An antibody Fv against a LytTR family regulator

The starting design is an antibody Fv sitting on a largely helical face of a LytTR family transcriptional regulator from Emticicia. All structures and binding effects here are model predictions, not experimental findings. Numbering is sequential along each chain rather than by an antibody scheme.

Target: MEKLNTIHLGGRKELPPEQIVMLKADSNYTNVYLQNGTSFIVATNLGELARRVKHLAFFRPNRSIVINLEHLKLFNTEDLQIEMQNEEVVSLSRRRTKKFKRYYRVFSQENPR

Starting design: VH: QVQLQQPGTDLVKPGASVKLSCKASGYISSYFGIHWVKQRPGQGLEWIGNIFPSSGGTNQNEKFKNKATLTVDKSSSTAYMHLSSLTSEDSAVYYCAILGYDIDYWGQGTTLTVSS VL: DIVMTQSQKFMSTSVGDRVSVTCKASQNVDDDLAWYQQKPGQSPKALIYSASKRYSGVPDRFTGSGSGTDFTLTISDVQSEDLTEYFCEQDDDMLYTFGGGTKLEIK

Computed backbone of the complex, before any changes:
Amino acid sequence: MEKLNTIHLGGRKELPPEQIVMLKADSNYTNVYLQNGTSFIVATNLGELARRVKHLAFFRPNRSIVINLEHLKLFNTEDLQIEMQNEEVVSLSRRRTKKFKRYYRVFSQENPR
Amino acid sequence: QVQLQQPGTDLVKPGASVKLSCKASGYISSYFGIHWVKQRPGQGLEWIGNIFPSSGGTNQNEKFKNKATLTVDKSSSTAYMHLSSLTSEDSAVYYCAILGYDIDYWGQGTTLTVSS
Amino acid sequence: DIVMTQSQKFMSTSVGDRVSVTCKASQNVDDDLAWYQQKPGQSPKALIYSASKRYSGVPDRFTGSGSGTDFTLTISDVQSEDLTEYFCEQDDDMLYTFGGGTKLEIK
Repeated sequence: MEKLNTIHLGGRKELPPEQIVMLKADSNYTNVYLQNGTSFIVATNLGELARRVKHLAFFRPNRSIVINLEHLKLFNTEDLQIEMQNEEVVSLSRRRTKKFKRYYRVFSQENPR
Repeated sequence: QVQLQQPGTDLVKPGASVKLSCKASGYISSYFGIHWVKQRPGQGLEWIGNIFPSSGGTNQNEKFKNKATLTVDKSSSTAYMHLSSLTSEDSAVYYCAILGYDIDYWGQGTTLTVSS
Repeated sequence: DIVMTQSQKFMSTSVGDRVSVTCKASQNVDDDLAWYQQKPGQSPKALIYSASKRYSGVPDRFTGSGSGTDFTLTISDVQSEDLTEYFCEQDDDMLYTFGGGTKLEIK
């Protein structure tokens, strides 16, 4: 039975995308933060995971973080800070700002169309 | 198996509107964007936009912002593209697609003919 | 908007040859570049993602290279089934843009 509803994170870890709030680099490992408040580490580096989720509703605001766009809470344009629904705050690199503003319009309620 | 089903043809009159459908079969995450692509006879591929079923959020080529409206019905796993104010320039094959990291699923395309 | 230019609309080649299809982006797209093949009457088929990585089942004779603004699809040992059309596509800014296409023809 073929399914396309989970992300392979490394080892034996596969999760539905909606459970993942963000991915955070830790050297060559990646910390996976879940919506239930728990986290775990995988041996797959962030760059590879970023490629796996590129075409999903995820975004890489800087080289250390990938966020789930469906778990956005707030974007502060003055200091380029992104607050996630789990209250984590991540920095948006200046180079990524133009791209993120388009993503933010798509996935926020500020522009409903 | 993941498949995208599109009607083969549709014939409409100038000035009318049409709603093209793309039904996904198989278990596909709502986090994948569903893309729409236009191809006029003998011409290249032109990206229209995509829609993310998870949020209903859309990205569209600015060229099509007043022509195409993208929607999705998650309960039926069906994406829709509404084309308005049809002219002969809208006569084309319209593909839907799911594109990913190493994933590439295309519908067979709907041939739309706009003729009086 | 990012414009993708395939400067050669038609290219002549022979079975067994090596041919390179080029694609130029109007601004930096990093490695966010894909290549598609389309045979007459068929849907497009992805060949390359991330500028240089092959999709599963794509023959080794297809290789992608480049980054930034200049990209190349190279077909070594051209087969008769390769004499069809190729499109580049960028997705760097969540807005997808296809190149105009390049048709490979028998020399």

The heavy-chain loops cover target Leu4, Leu56 and Phe107 and hydrogen-bond to Glu48 and Glu70, while light-chain aspartates pair with target Lys54 and Lys99. Each mutant is built from and compared with the current lead, initially this design.

Keep, cut or indifferent: heavy-chain G57V with light-chain L95G? Cut; predicted binding worsens. Val57 reaches target Tyr103 and Phe107 where glycine only grazed Val106, but heavy-chain Phe52 loses Phe107. Removing the Leu95 side chain also gives up target Arg102, so the losses may outweigh the gain.

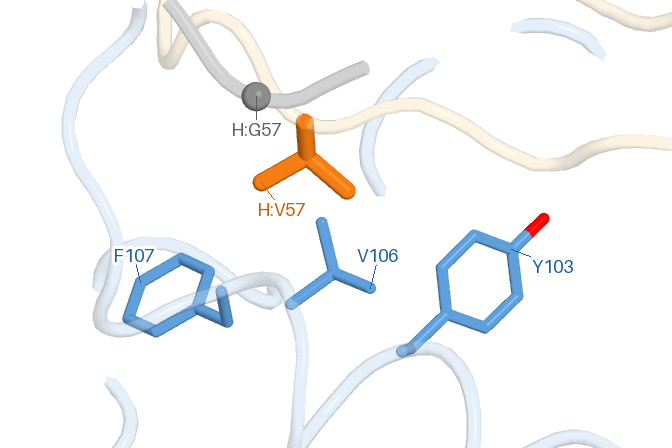
Heavy-chain G57V (old side chain gray, new orange) beside target Tyr103, Val106 and Phe107 (blue). In every panel, a dashed line is a polar contact in that particular model; the text counts only contacts that most of the models share.

Do heavy-chain F32I and Y101I make a stronger binder, a weaker one, or no change? Much weaker, the model predicts. The pose shifts: position 32 leaves target Leu4 for His55, Ala57 and Tyr103, and position 101 abandons target Glu48, Arg51 and Arg52 for Lys99. The two rings may help set the original orientation.

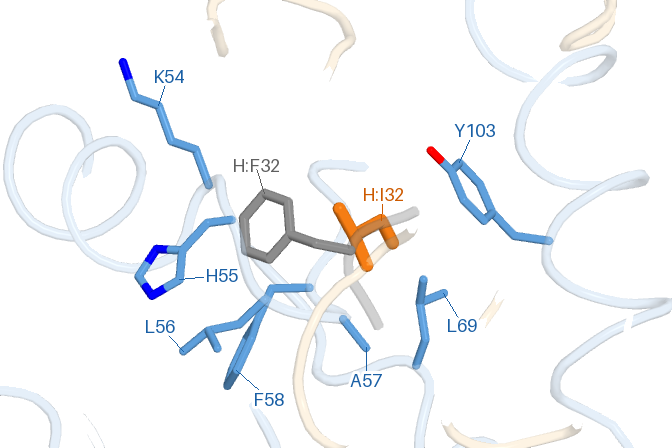
Heavy-chain F32I near target His55, Leu56 and Tyr103, with the old binder overlaid on the new pose.

Are heavy-chain G100Y and Y101E with light-chain D30H and D32N a downgrade? Yes, a predicted downgrade. Tyr100 gains packing against target Ile7 and Leu56, but Glu101 lacks the tyrosine's hydrogen bond to target Glu48. Asn32 also reduces a salt bridge with target Lys54 to a hydrogen bond.

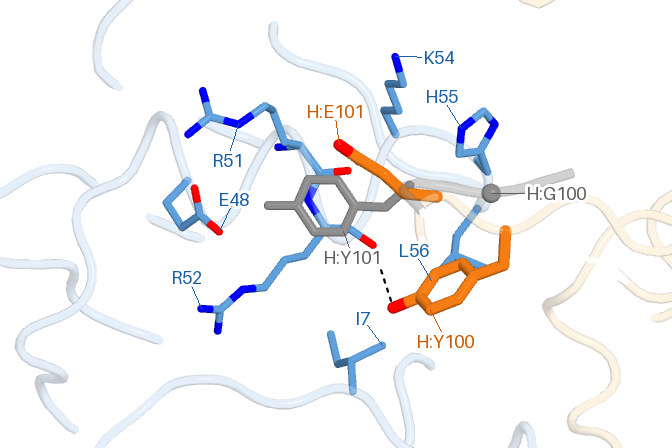
Heavy-chain G100Y and Y101E among target Ile7, Glu48, Arg51 and Leu56.

What is the call on heavy-chain Y31L with light-chain D30E? Keep; predicted binding improves, making this the current lead. Leu31 gives up target Phe58 and Asn68 but retains the tyrosine's other neighbours and adds a backbone hydrogen bond with Ala57. The smaller side chain may let the loop settle closer. Position 30 makes no lasting contact either way.

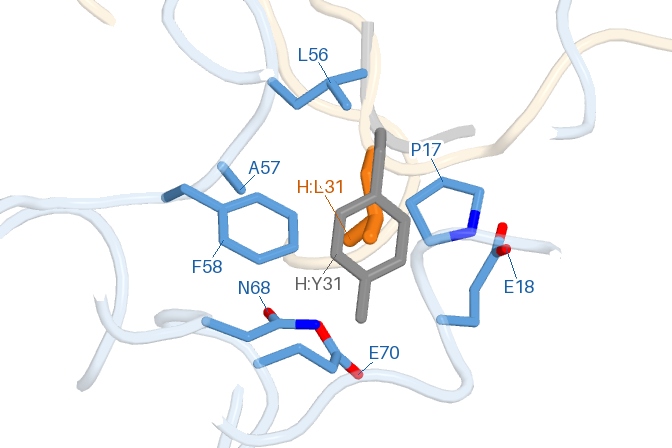
Heavy-chain Y31L among target Pro17, Leu56, Ala57 and Asn68.

Stronger, weaker or unchanged with heavy-chain F32Y and I34M? Stronger in the model, and both carry forward. Tyr32 rests on target Leu4 and Leu56 just as phenylalanine did, and position 34 stays out of steady contact. The contacts do not explain the gain.

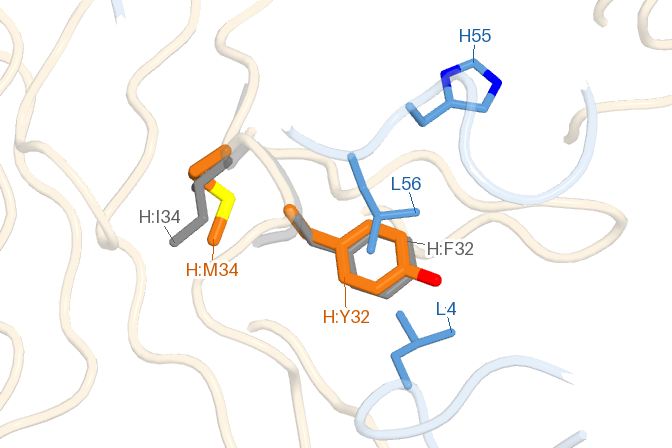
Heavy-chain F32Y and I34M with target Leu4, His55 and Leu56.

Should heavy-chain F52S with light-chain L95W count as a downgrade? Yes, a large predicted one. Ser52 still touches target Phe107 and adds Val106, while Trp95 keeps leucine's contact with target Arg102. A small polar side chain probably cannot bury Phe107 as another ring can.

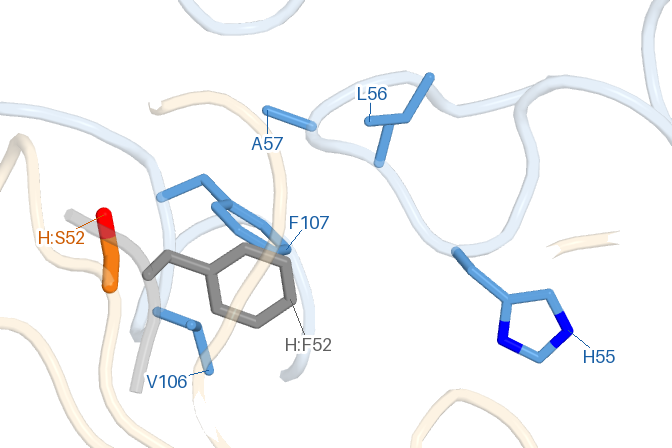
Heavy-chain F52S beside target Val106 and Phe107.

Keep or cut heavy-chain L99W with light-chain Y55G? Indifferent; predicted binding is about flat, and the current lead stays. Trp99 only brushes target His55, which leucine packed against, and Gly55 loses a marginal touch on the same residue.

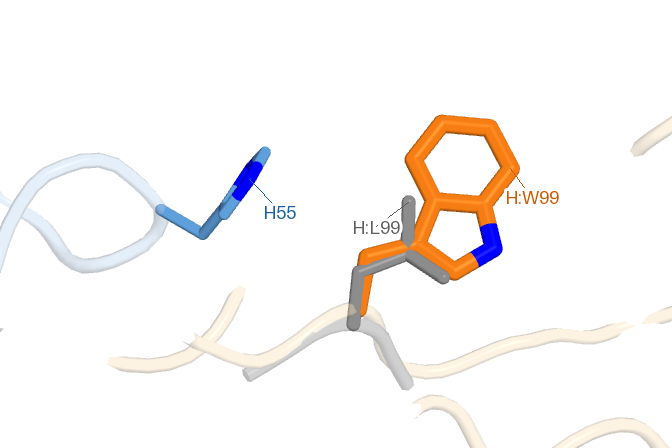
Heavy-chain L99W beside target His55.

Where do heavy-chain G57A and light-chain M94L fall: stronger, weaker or no change? No real change is predicted, so neither is kept. Ala57 picks up target Phe107 while position 94 trades it for Arg102 and Val106, apparently just redistributing the packing.

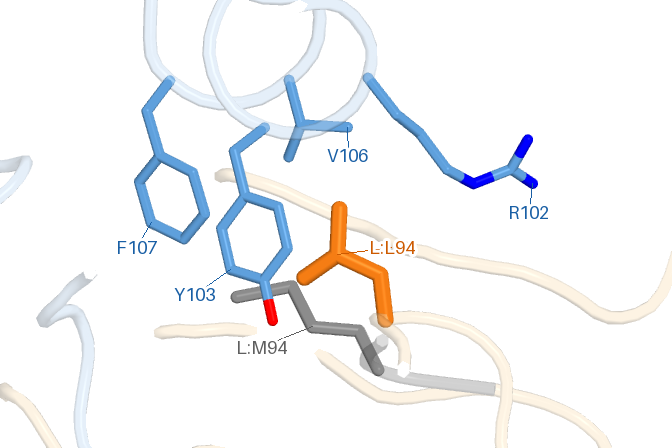
Light-chain M94L with target Arg102, Tyr103, Val106 and Phe107.

Is the mutant with heavy-chain Y27I, F52V, S54D and L99Y a step down? Yes, a steep one in the model. Asp54 puts a negative charge beside target Glu70, where serine made a hydrogen bond. Val52 offers target Phe107 less surface, and heavy-chain Leu31 loses its backbone bond to target Ala57. Any of these could contribute.

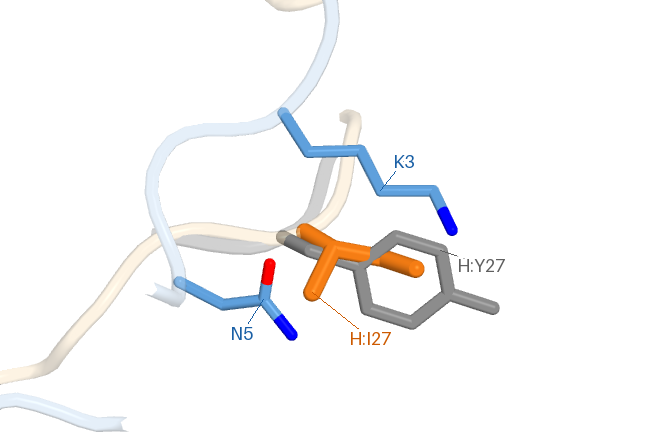
Heavy-chain Y27I beside target Lys3 and Asn5.

What is the verdict on heavy-chain Y32F, F52I, I98L and Y101R? Cut; computed binding worsens. Arg101 turns the hydrogen bond to target Glu48 into a salt bridge but brings positive charge near Arg51. Ile52 still meets target Phe107, though without an aromatic ring.

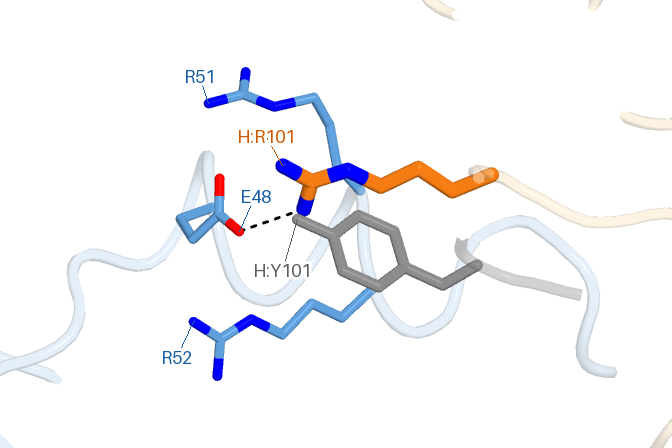
Heavy-chain Y101R among target Glu48, Arg51 and Arg52.

Stronger, weaker or the same with heavy-chain S54N, I98L and Y101K plus light-chain Y96V? About the same by prediction, so the current lead stands. Asn54 preserves the hydrogen bond to target Glu70. Lys101 pairs with target Glu48 but sits near Arg52, so attraction and repulsion may cancel.

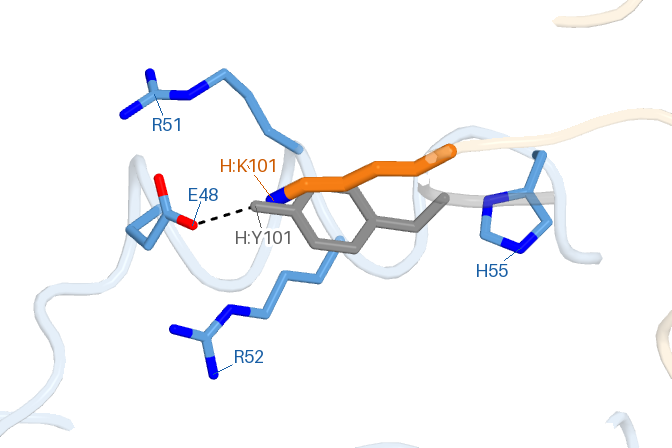
Heavy-chain Y101K among target Glu48, Arg51 and Arg52.

Is heavy-chain F52T with light-chain D92K a downgrade? Yes, a severe predicted one. The model finds no reliable pose, so the new contacts are unknown. Plausibly it hurts to remove the ring from target Phe107 and reverse the charge that paired with target Lys99.

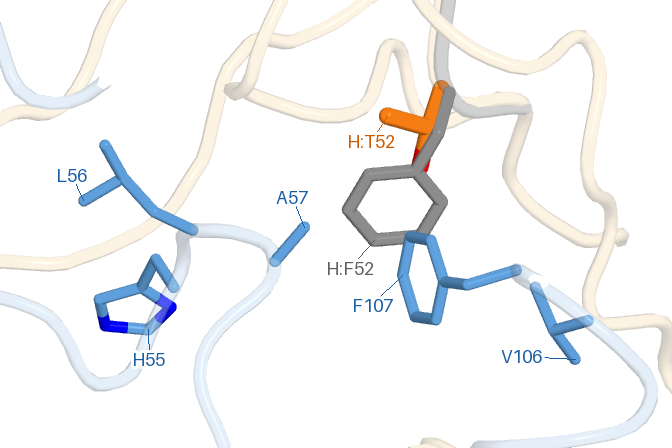
Heavy-chain F52T overlaid on the earlier pose, near target Val106 and Phe107.

Keep or cut heavy-chain S30G, T58N and Y101K with light-chain D93Y? Cut; predicted binding falls. Tyr93 trades a salt bridge with target Arg102 for packing on Tyr103, and Asn58 loses a hydrogen bond to target Arg113. Lys101 bridges to target Glu48 but lies near both Arg51 and Arg52.

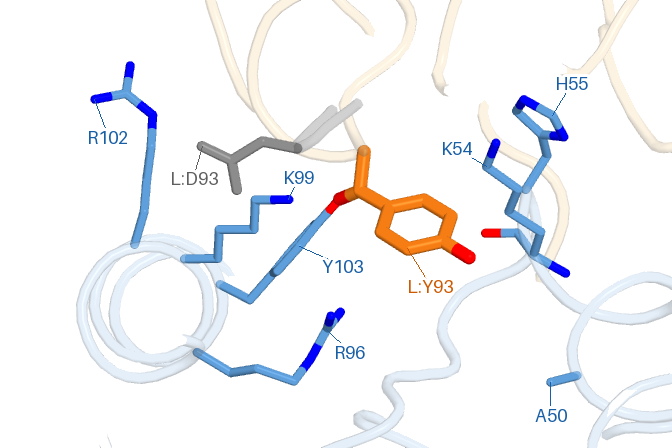
Light-chain D93Y near target Lys99, Arg102 and Tyr103.

Do heavy-chain Y32F, S55E, T58L and I103V strengthen binding, weaken it or leave it alone? They weaken it greatly in the model. Glu55 leaves target Phe107 and sits against Glu70, a likely repulsion. Leu58 cannot keep threonine's bond to target Arg113, and heavy-chain Tyr27 loses its backbone bonds to target Leu4 and Asn5.

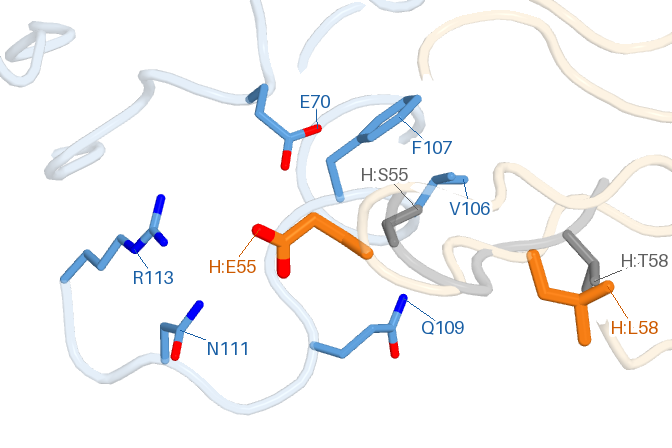
Heavy-chain S55E and T58L with target Glu70, Phe107 and Arg113.

Are heavy-chain F52M and Y101L a step down? Yes, predicted binding drops sharply. Flexible Met52 replaces the ring against target Phe107. Leu101 keeps target Arg51 and gains His55 but loses Arg52 and the Glu48 hydrogen bond. Hydrophobicity alone seems insufficient at one or both positions.

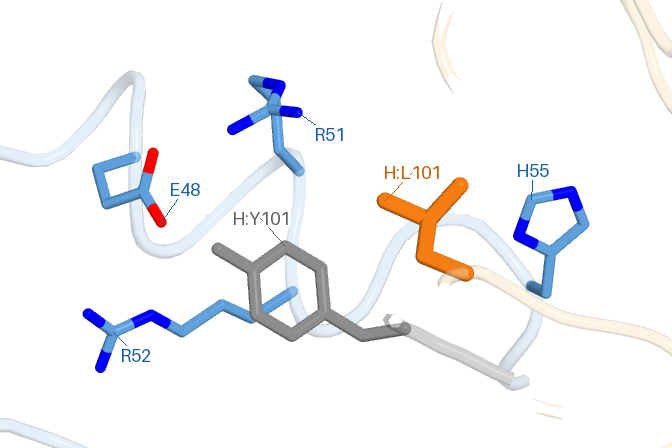
Heavy-chain Y101L among target Glu48, Arg51, Arg52 and His55.

What is the call on heavy-chain T58A and L99P with light-chain K53R and M94I? Keep; predicted binding improves, and all four join the current lead. Arg53 adds a salt bridge to target Glu48, and Ile94 swaps target Phe107 for Val106 while gaining a backbone hydrogen bond with Tyr103. Pro99 stays on target His55 and may stiffen its loop, while Ala58 gives up target Arg113. No single substitution can take the credit.

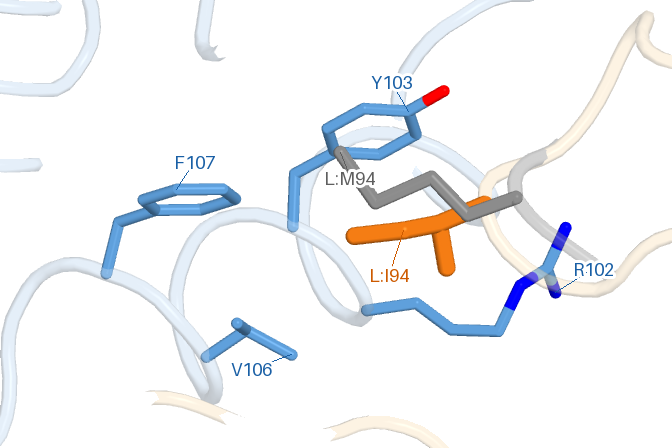
Light-chain M94I beside target Tyr103, Val106 and Phe107.

Stronger, weaker or unchanged with heavy-chain S54R and light-chain R53K? Weaker, by prediction. Arg54 replaces a hydrogen bond to target Glu70 with a salt bridge, and Lys53 keeps the bridge to target Glu48 but stops packing on Arg51. The charge pairs look favourable, so lost packing or arginine's bulk at 54 may be responsible.

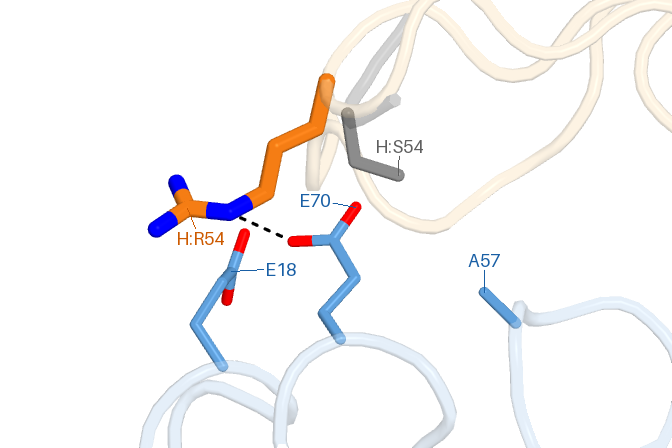
Heavy-chain S54R near target Glu18, Ala57 and Glu70.

Should heavy-chain Y27L, L31I, F52I and S54A count as a downgrade? Yes, a large one in the model. No trustworthy pose emerges to explain it, though the replaced residues held target Asn5, Ala57, Phe107 and Glu70, so several supports change at once.

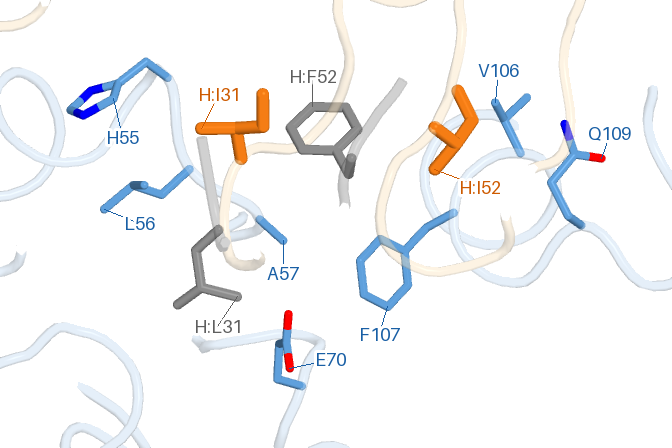
Heavy-chain L31I and F52I with target Leu56, Ala57, Glu70 and Phe107.

The best design overall carries heavy-chain Y31L, F32Y, I34M, T58A and L99P with light-chain D30E, K53R and M94I. It is predicted to bind far better than the start, with a confidently modelled interface.

Final design: VH: QVQLQQPGTDLVKPGASVKLSCKASGYISSLYGMHWVKQRPGQGLEWIGNIFPSSGGANQNEKFKNKATLTVDKSSSTAYMHLSSLTSEDSAVYYCAIPGYDIDYWGQGTTLTVSS VL: DIVMTQSQKFMSTSVGDRVSVTCKASQNVEDDLAWYQQKPGQSPKALIYSASRRYSGVPDRFTGSGSGTDFTLTISDVQSEDLTEYFCEQDDDILYTFGGGTKLEIK

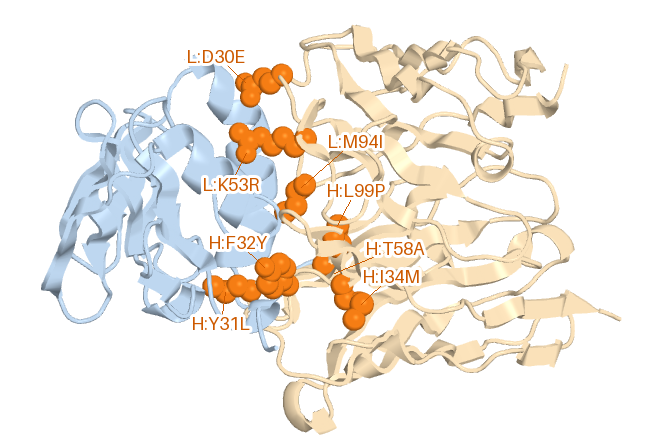
The final complex, with the target pale blue, the binder pale orange and the changed side chains as orange spheres.

What does this target want? The predictions favor heavy-chain Leu31 against target Pro17, Leu56 and Ala57, heavy-chain Tyr32 over target Leu4 and Leu56, and heavy-chain Phe52 on target Phe107. Every mutant replacing Phe52 fares worse, although each carries other substitutions too. Heavy-chain 54 suits a small neutral hydrogen-bonding partner for target Glu70. Heavy-chain Tyr101 suits the mixed charges of target Glu48, Arg51 and Arg52, with lysine tolerated in one combination.

On the light-chain side, the predictions favor aspartates at 32, 91, 92 and 93 facing target Lys54, Lys99 and Arg102, along with Arg53 reaching target Glu48 and a hydrophobic residue at 94 on target Tyr103. They argue against removing those acids, placing an acid at heavy-chain 54 or 55 beside target Glu70, or trading the rings at heavy-chain 52 and 101 for aliphatic side chains.